The target is a putative esterase from Pseudobdellovibrionaceae, with the sequence: MRAVSTFSRDVHVYETDMMGIVHHSNYLRFCEEARVDWCRRNGLIGGKIEDVFGLTVLETAVRHIKPIRFGDRVVIQTQVKLEKIRLIFQYRLLVNEVSMCVAQTTHCCLDLNFKVKKPSPELVKQVEKEKWTETWL

The starting design is a 67-residue minibinder: RQIYERNGTRIIIEVERLPNGFVRLRIWLFRLKDGREHMAFRQFLLPNEDLVEEKIERSIREFERFQ

Backbone model:
Amino acid sequence: MRAVSTFSRDVHVYETDMMGIVHHSNYLRFCEEARVDWCRRNGLIGGKIEDVFGLTVLETAVRHIKPIRFGDRVVIQTQVKLEKIRLIFQYRLLVNEVSMCVAQTTHCCLDLNFKVKKPSPELVKQVEKEKWTETWL
Amino acid sequence: RQIYERNGTRIIIEVERLPNGFVRLRIWLFRLKDGREHMAFRQFLLPNEDLVEEKIERSIREFERFQ
Repeated sequence: MRAVSTFSRDVHVYETDMMGIVHHSNYLRFCEEARVDWCRRNGLIGGKIEDVFGLTVLETAVRHIKPIRFGDRVVIQTQVKLEKIRLIFQYRLLVNEVSMCVAQTTHCCLDLNFKVKKPSPELVKQVEKEKWTETWL
Repeated sequence: RQIYERNGTRIIIEVERLPNGFVRLRIWLFRLKDGREHMAFRQFLLPNEDLVEEKIERSIREFERFQ
């Protein structure tokens, strides 16, 4: 079966306060990077602008466990599922295999009139390959 | 922006009105317990203000369940 999706990145100094601790707003940016990486690897980004699905964030939840610091290498694990029209990403941010933060974002496709659109067949196909083996939040 | 304290929990709430009547609700939750800092964030895109109080209360209850 499919392994948990991972994305890794180093913490830059401009992402931290004067004490070297990552500012809370940047945790969501890290999650976004992992989500975009998942989309790219699955062929969901890189076509026309219409192919970069206008996934509106309906809900965001973040739980901070331990502070991430300048110089840390962050491994972001991602699991994705589709519940009806909602695309749900959960994230676990690890430093040296220790959980530092868990988060979840819920998305849907909205048209220009803020009405719900069906997920594309391509999105459905890629998400069907994913497993949601545990809940981290 | 509104700031509350309830039972040792600091709660910061922002409600932003958007076009077509949508509301963006942001909630920051912070608690110092046993010398440890606990923090959570919730954000919602809601069709109107009717659900704001419900989402705030639920978010607080979920935060308090972290022991």

The site comprises a target strand running from Thr56 to His64, together with His24 on a nearby helix. Strand 4 of the binder pairs with that strand, as binder Met39, Phe41, Gln43 and Leu45 form backbone hydrogen bonds with target His64, Val62, Thr60 and Leu58, respectively. Binder Arg42 and Phe44 rest against target Ala61 and Glu59. From the binder's loops, Phe66 meets target Arg63 and Asn20 meets target Phe114, which binder Phe22 on strand 3 also touches.

All structures and binding outcomes here are computed predictions, not experimental measurements. Each mutant is made from and compared with the reference, the best design up to that point.

## Mutant 1: Met39Tyr/Gln43Ile

Met39Tyr/Gln43Ile is a large regression from the starting design in predicted binding. Binder Met39 lies against target His24 and His64, and binder Gln43 pairs with target Thr60, but the mutant cannot be placed reliably on the target. A rigid tyrosine ring may fit poorly beside the histidines, although either mutation could be responsible. Neither is kept.

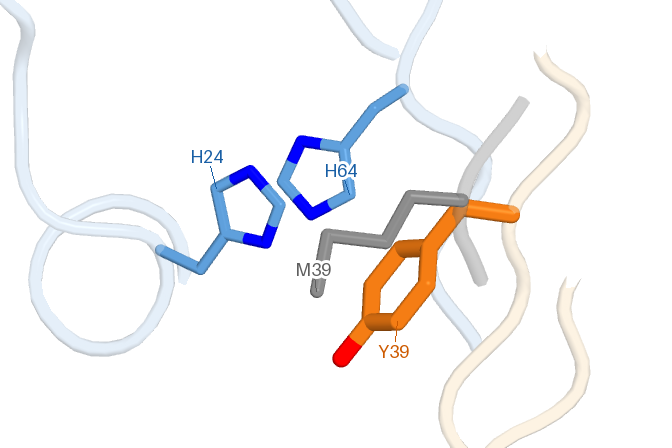
Met39Tyr beside target His24 and His64, with the old side chain in gray, the new one in orange and target residues in blue. Here and below, any dashes link polar atoms that lie close in one sampled model; the text counts only contacts that most of the models share.

## Mutant 2: Arg42Tyr

The Arg42Tyr mutant is predicted to bind the target better and becomes the reference. Tyrosine rests on target Ala61, as arginine does, while Arg58 on binder helix 1 gains a salt bridge with target Glu59. The ring may cover the small alanine more effectively, and removing a positive charge may help Arg58 approach.

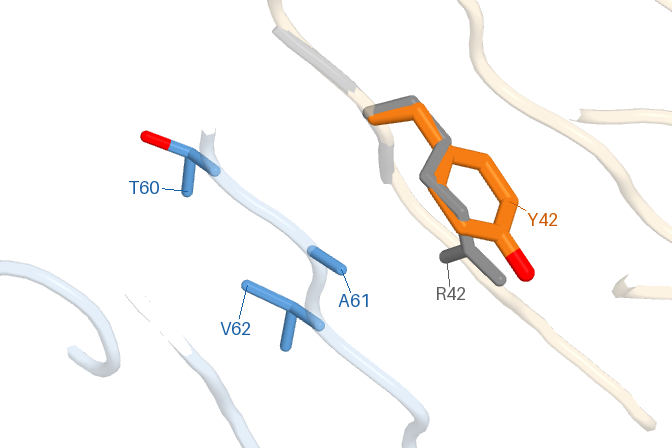
Arg42Tyr with target Thr60, Ala61 and Val62.

## Mutant 3: Asn20Lys/Met39Glu

Asn20Lys/Met39Glu is expected to favor complex formation, and both mutations are carried forward. Binder Lys20 gives up the loop's contact with target Phe114. Binder Glu39 preserves methionine's contacts and adds a hydrogen bond to target His24. A carboxylate is a good acceptor for a histidine ring NH, which could explain the gain, but this mutant does not separate the two mutations.

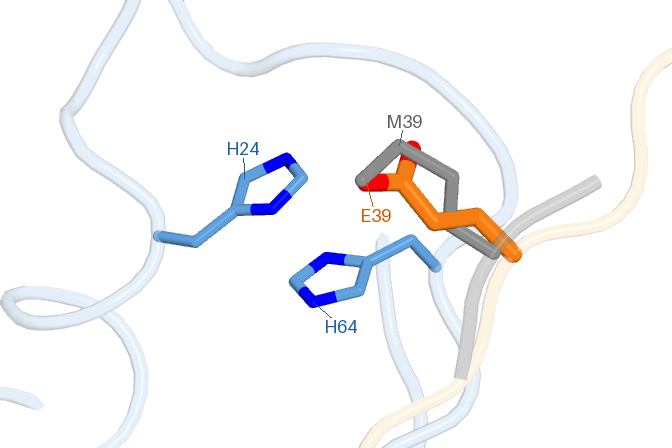
Met39Glu with target His24 and His64.

## Mutant 4: Phe66Leu/Gln67Asn

Phe66Leu/Gln67Asn is a computed step back from the reference and is dropped. Binder Phe66 lies against target Arg63, whereas leucine only grazes target Arg63 and Leu137. The binder's last residue makes no lasting target contact in either form. The loss plausibly reflects removal of the aromatic face, a good partner for arginine.

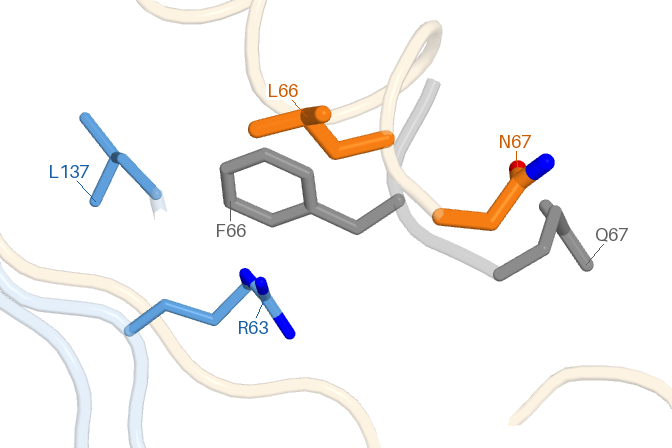
Phe66Leu/Gln67Asn with target Arg63 and Leu137.

## Mutant 5: Phe44Met

The Phe44Met mutant is predicted to bind far worse, so Phe44 stays. Methionine still touches target Glu59, but binder Phe41 loses its contact with target Thr60. The rigid ring at position 44 may help seat the rest of strand 4 in a way that a flexible chain does not.

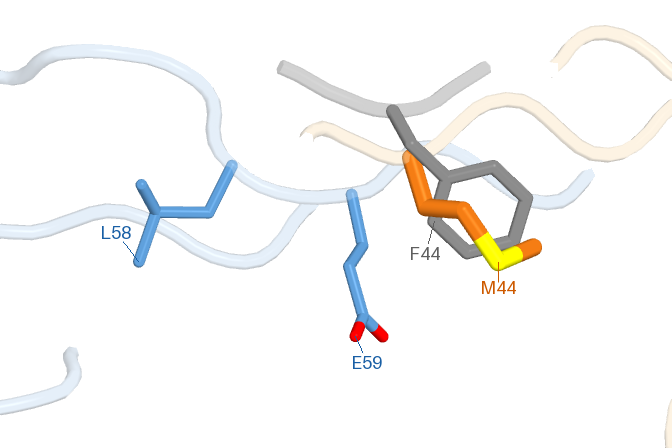
Phe44Met with target Leu58 and Glu59.

## Mutant 6: Phe44Tyr

Phe44Tyr is expected to leave complex formation largely unaffected, and the reference stands. Tyrosine keeps the contact with target Glu59, although binder Glu39 no longer packs against target His24. Set beside the methionine result, this suggests that the ring matters and an added hydroxyl is tolerated.

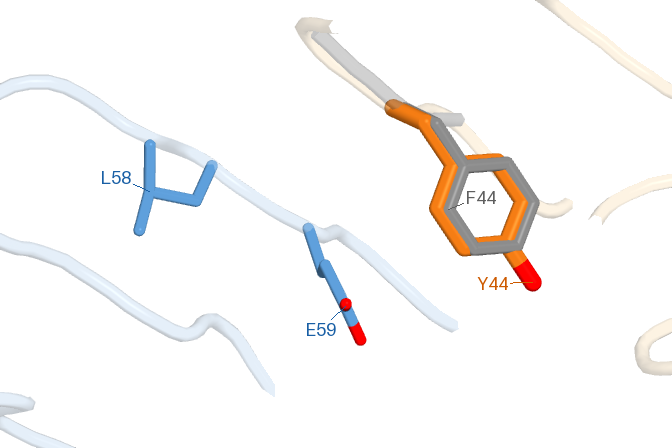
Phe44Tyr with target Leu58 and Glu59.

## Mutant 7: Leu45Tyr/Lys55Arg

Leu45Tyr/Lys55Arg falls far below the reference in predicted binding and is discarded. Binder Tyr45 retains the backbone bond to target Leu58 and also leans against that residue. On binder helix 1, Lys55 only brushes target Glu59, whereas Arg55 forms a salt bridge with it, and the bridge from binder Arg58 disappears. The arginines may compete for the carboxylate, though a cost from the tyrosine cannot be excluded.

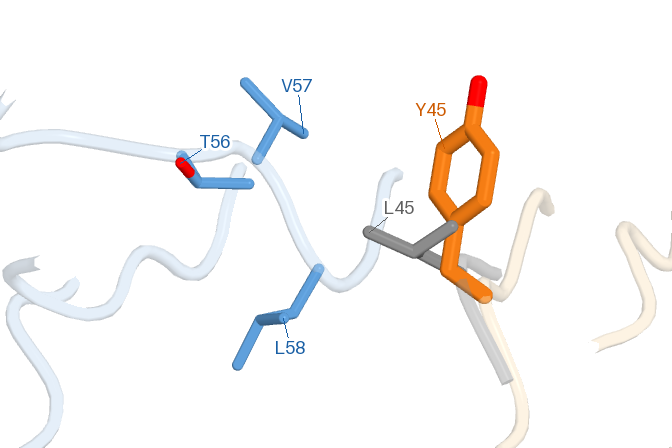
Leu45Tyr with target Thr56, Val57 and Leu58.

## Mutant 8: Glu39Thr/Arg58Leu

The Glu39Thr/Arg58Leu mutant is modelled as binding much worse and is not kept. The shorter Thr39 holds the backbone bond to target His64 but loses the hydrogen bond to target His24 and the packing on both histidines. Binder Leu58, being uncharged, cannot bridge to target Glu59. Either set of losses may contribute.

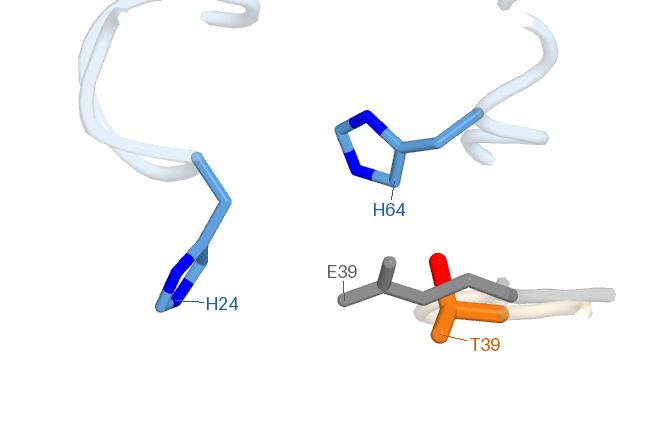
Glu39Thr with target His24 and His64.

## Mutant 9: Glu39Met/Gln43Gly

Glu39Met/Gln43Gly is predicted to disfavor complex formation strongly, leaving the reference in place. Binder Met39 still lies against target His24 and His64 but lacks the hydrogen bond to His24. Binder Gly43 maintains backbone pairing with target Thr60. The missing carboxylate is one plausible cost, and glycine's flexibility may be another in this background.

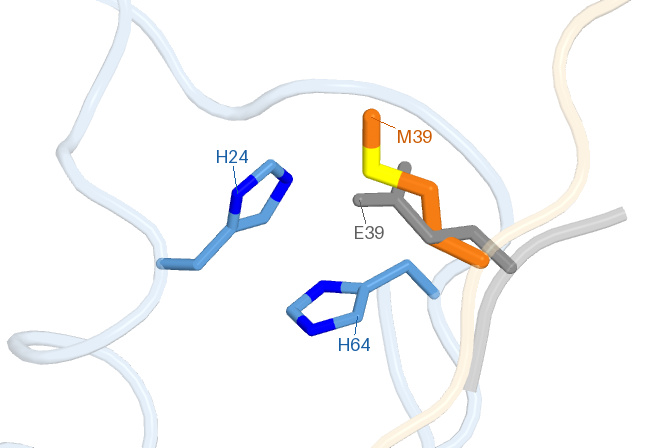
Glu39Met with target His24 and His64.

## Mutant 10: Glu62Ile

Glu62Ile is a regression in computed binding and is set aside. Neither side chain at this helix 1 position engages the target consistently, yet the salt bridge between binder Arg58 and target Glu59 is lost. Binder Glu62 sits about one helical turn from Arg58 and may help orient it.

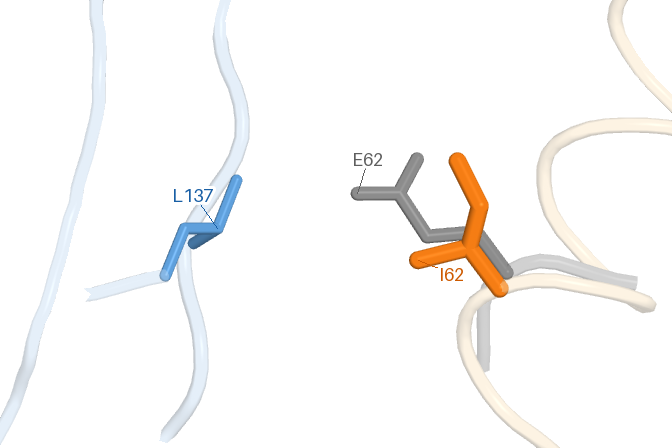
Glu62Ile with target Leu137.

## Mutant 11: Arg58Tyr/Glu62Val

The Arg58Tyr/Glu62Val mutant is expected to bind far worse and is dropped. Binder Tyr58 forfeits the salt bridge with target Glu59 and finds no stable contact in its place. Binder Val62, like glutamate, has no persistent target partner. The result fits a role for the charged pair on helix 1, without showing each mutation's share.

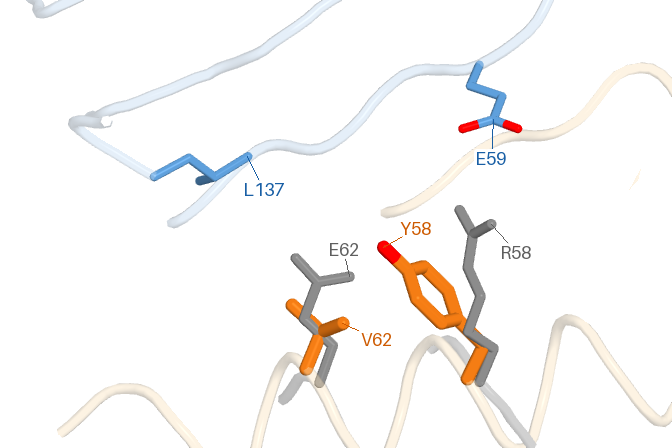
Arg58Tyr/Glu62Val with target Glu59 and Leu137.

## Mutant 12: Glu39Tyr/Leu45Arg

Glu39Tyr/Leu45Arg is computed to hinder complex formation severely, and neither mutation is retained. In the reference, these positions hold opposite ends of the paired strand, at target His64 and Leu58. The mutant has no dependable bound arrangement, so its contacts cannot explain the result. Mutant 1 also carries Tyr39 and behaves similarly, which casts suspicion on tyrosine without isolating it.

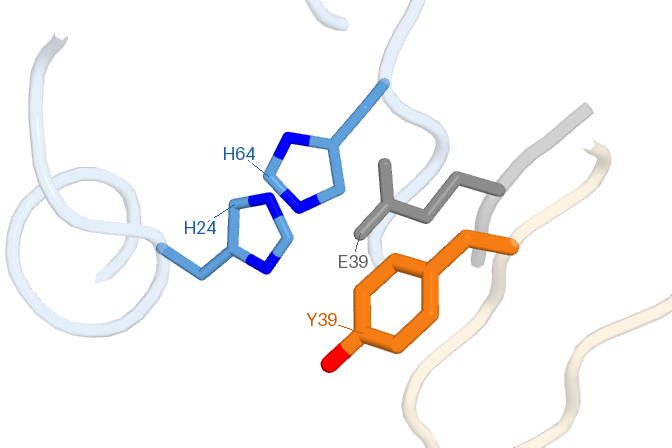
Glu39Tyr with target His24 and His64.

## Mutant 13: Glu39Pro/Gln43Gly

Glu39Pro/Gln43Gly is a decline from the reference in predicted binding and is not adopted. Binder Pro39 stays against target His24 and His64, but its side chain cannot hydrogen-bond to His24. Binder Gly43 again pairs with target Thr60. The contacts do not explain why the penalty is smaller than for Glu39Met/Gln43Gly.

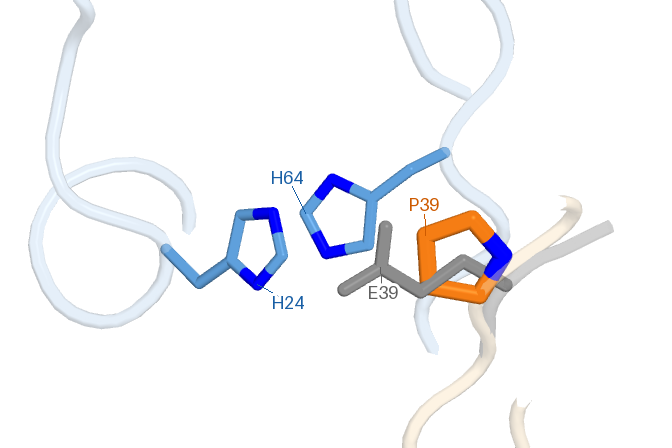
Glu39Pro with target His24 and His64.

## Mutant 14: Phe44Leu/Leu45Gly

The Phe44Leu/Leu45Gly mutant is predicted to bind much worse and is discarded. The reference uses these positions to pack against target Glu59 and pair with target Leu58, whereas the mutant's placement is uncertain. Removing the ring and loosening the adjacent backbone may destabilize this end of strand 4.

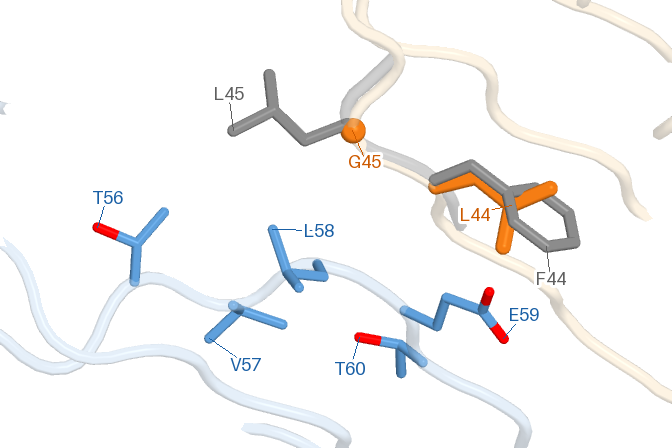
Phe44Leu/Leu45Gly laid onto the reference's pose, with target Thr56 through Thr60.

## Mutant 15: Phe41Glu/Gln43Gly

Phe41Glu/Gln43Gly is expected to favor complex formation and becomes the reference. Binder Phe41 packs against target Leu28, Thr60 and Val62. Glu41 instead hydrogen-bonds to target His24 and His64 and rests on His64, while keeping the backbone bond to Val62. Binder Gly43 stays paired with target Thr60 and gains further hydrogen bonding to it through the backbone. Gly43 also appears in two mutants predicted to bind worse, so Glu41 is a plausible source of the gain, but neither mutation is tested alone.

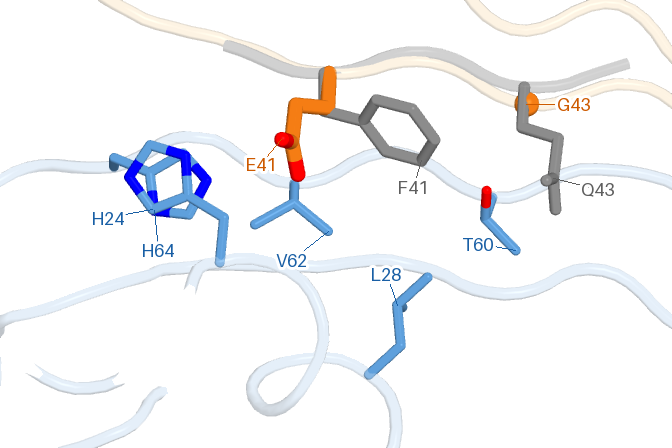
Phe41Glu/Gln43Gly with target His24, Leu28, Thr60, Val62 and His64.

## Mutant 16: Glu39Met

Glu39Met is a regression from the new reference in predicted binding, so Glu39 stays. In this reference, binder Glu39 packs against target His24 and His64 but no longer hydrogen-bonds to His24. Methionine keeps only the His64 contacts, and binder Trp28 now touches His24. This single mutation shows that the predictions prefer glutamate even without that hydrogen bond, perhaps because its charge suits the polar histidine patch.

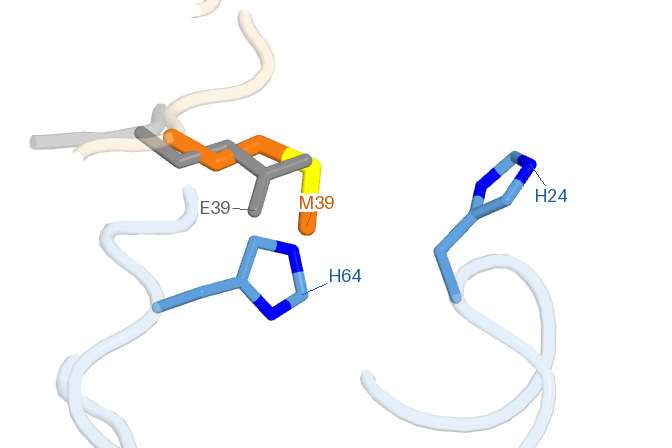
Glu39Met with target His24 and His64.

## The resulting design

The best design overall is mutant 15: RQIYERNGTRIIIEVERLPKGFVRLRIWLFRLKDGREHEAEYGFLLPNEDLVEEKIERSIREFERFQ

It carries Asn20Lys/Met39Glu/Phe41Glu/Arg42Tyr/Gln43Gly. It is predicted to bind far better than the starting design, and its interface is modelled with confidence.

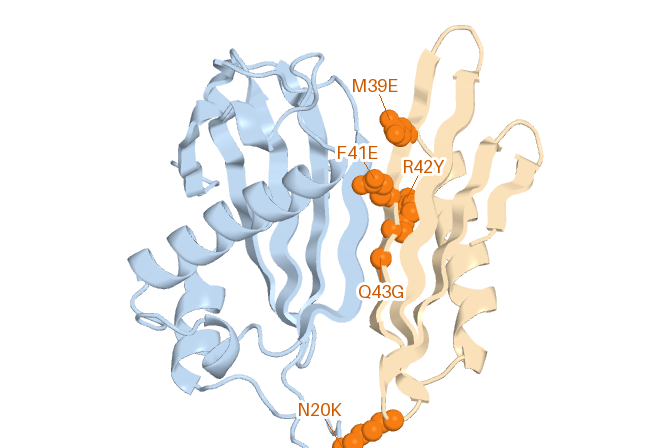
The final complex, with the target in pale blue, the binder in pale orange and side chains that differ from the start as orange spheres.

## What the target favors

The predictions favor a binder strand whose backbone, at positions 39, 41, 43 and 45, pairs with target His64, Val62, Thr60 and Leu58. Glutamates at binder positions 39 and 41 suit the patch formed by target His24 and His64, with Glu41 supported only in combination with Gly43. Aromatic side chains are favored at binder position 42 over target Ala61, at 44 against target Glu59, and probably at 66 against target Arg63 and Leu137. Phenylalanine and tyrosine serve about equally at 44. Binder Arg58 supplies a salt bridge to target Glu59, apparently supported by binder Glu62.

The predictions disfavor methionine at binder positions 39 and 44, and isoleucine at 62. Tyrosine, threonine or proline at 39, uncharged residues at 58 and replacements of Leu45 also accompany weaker predicted binding, although that evidence comes only from double mutants.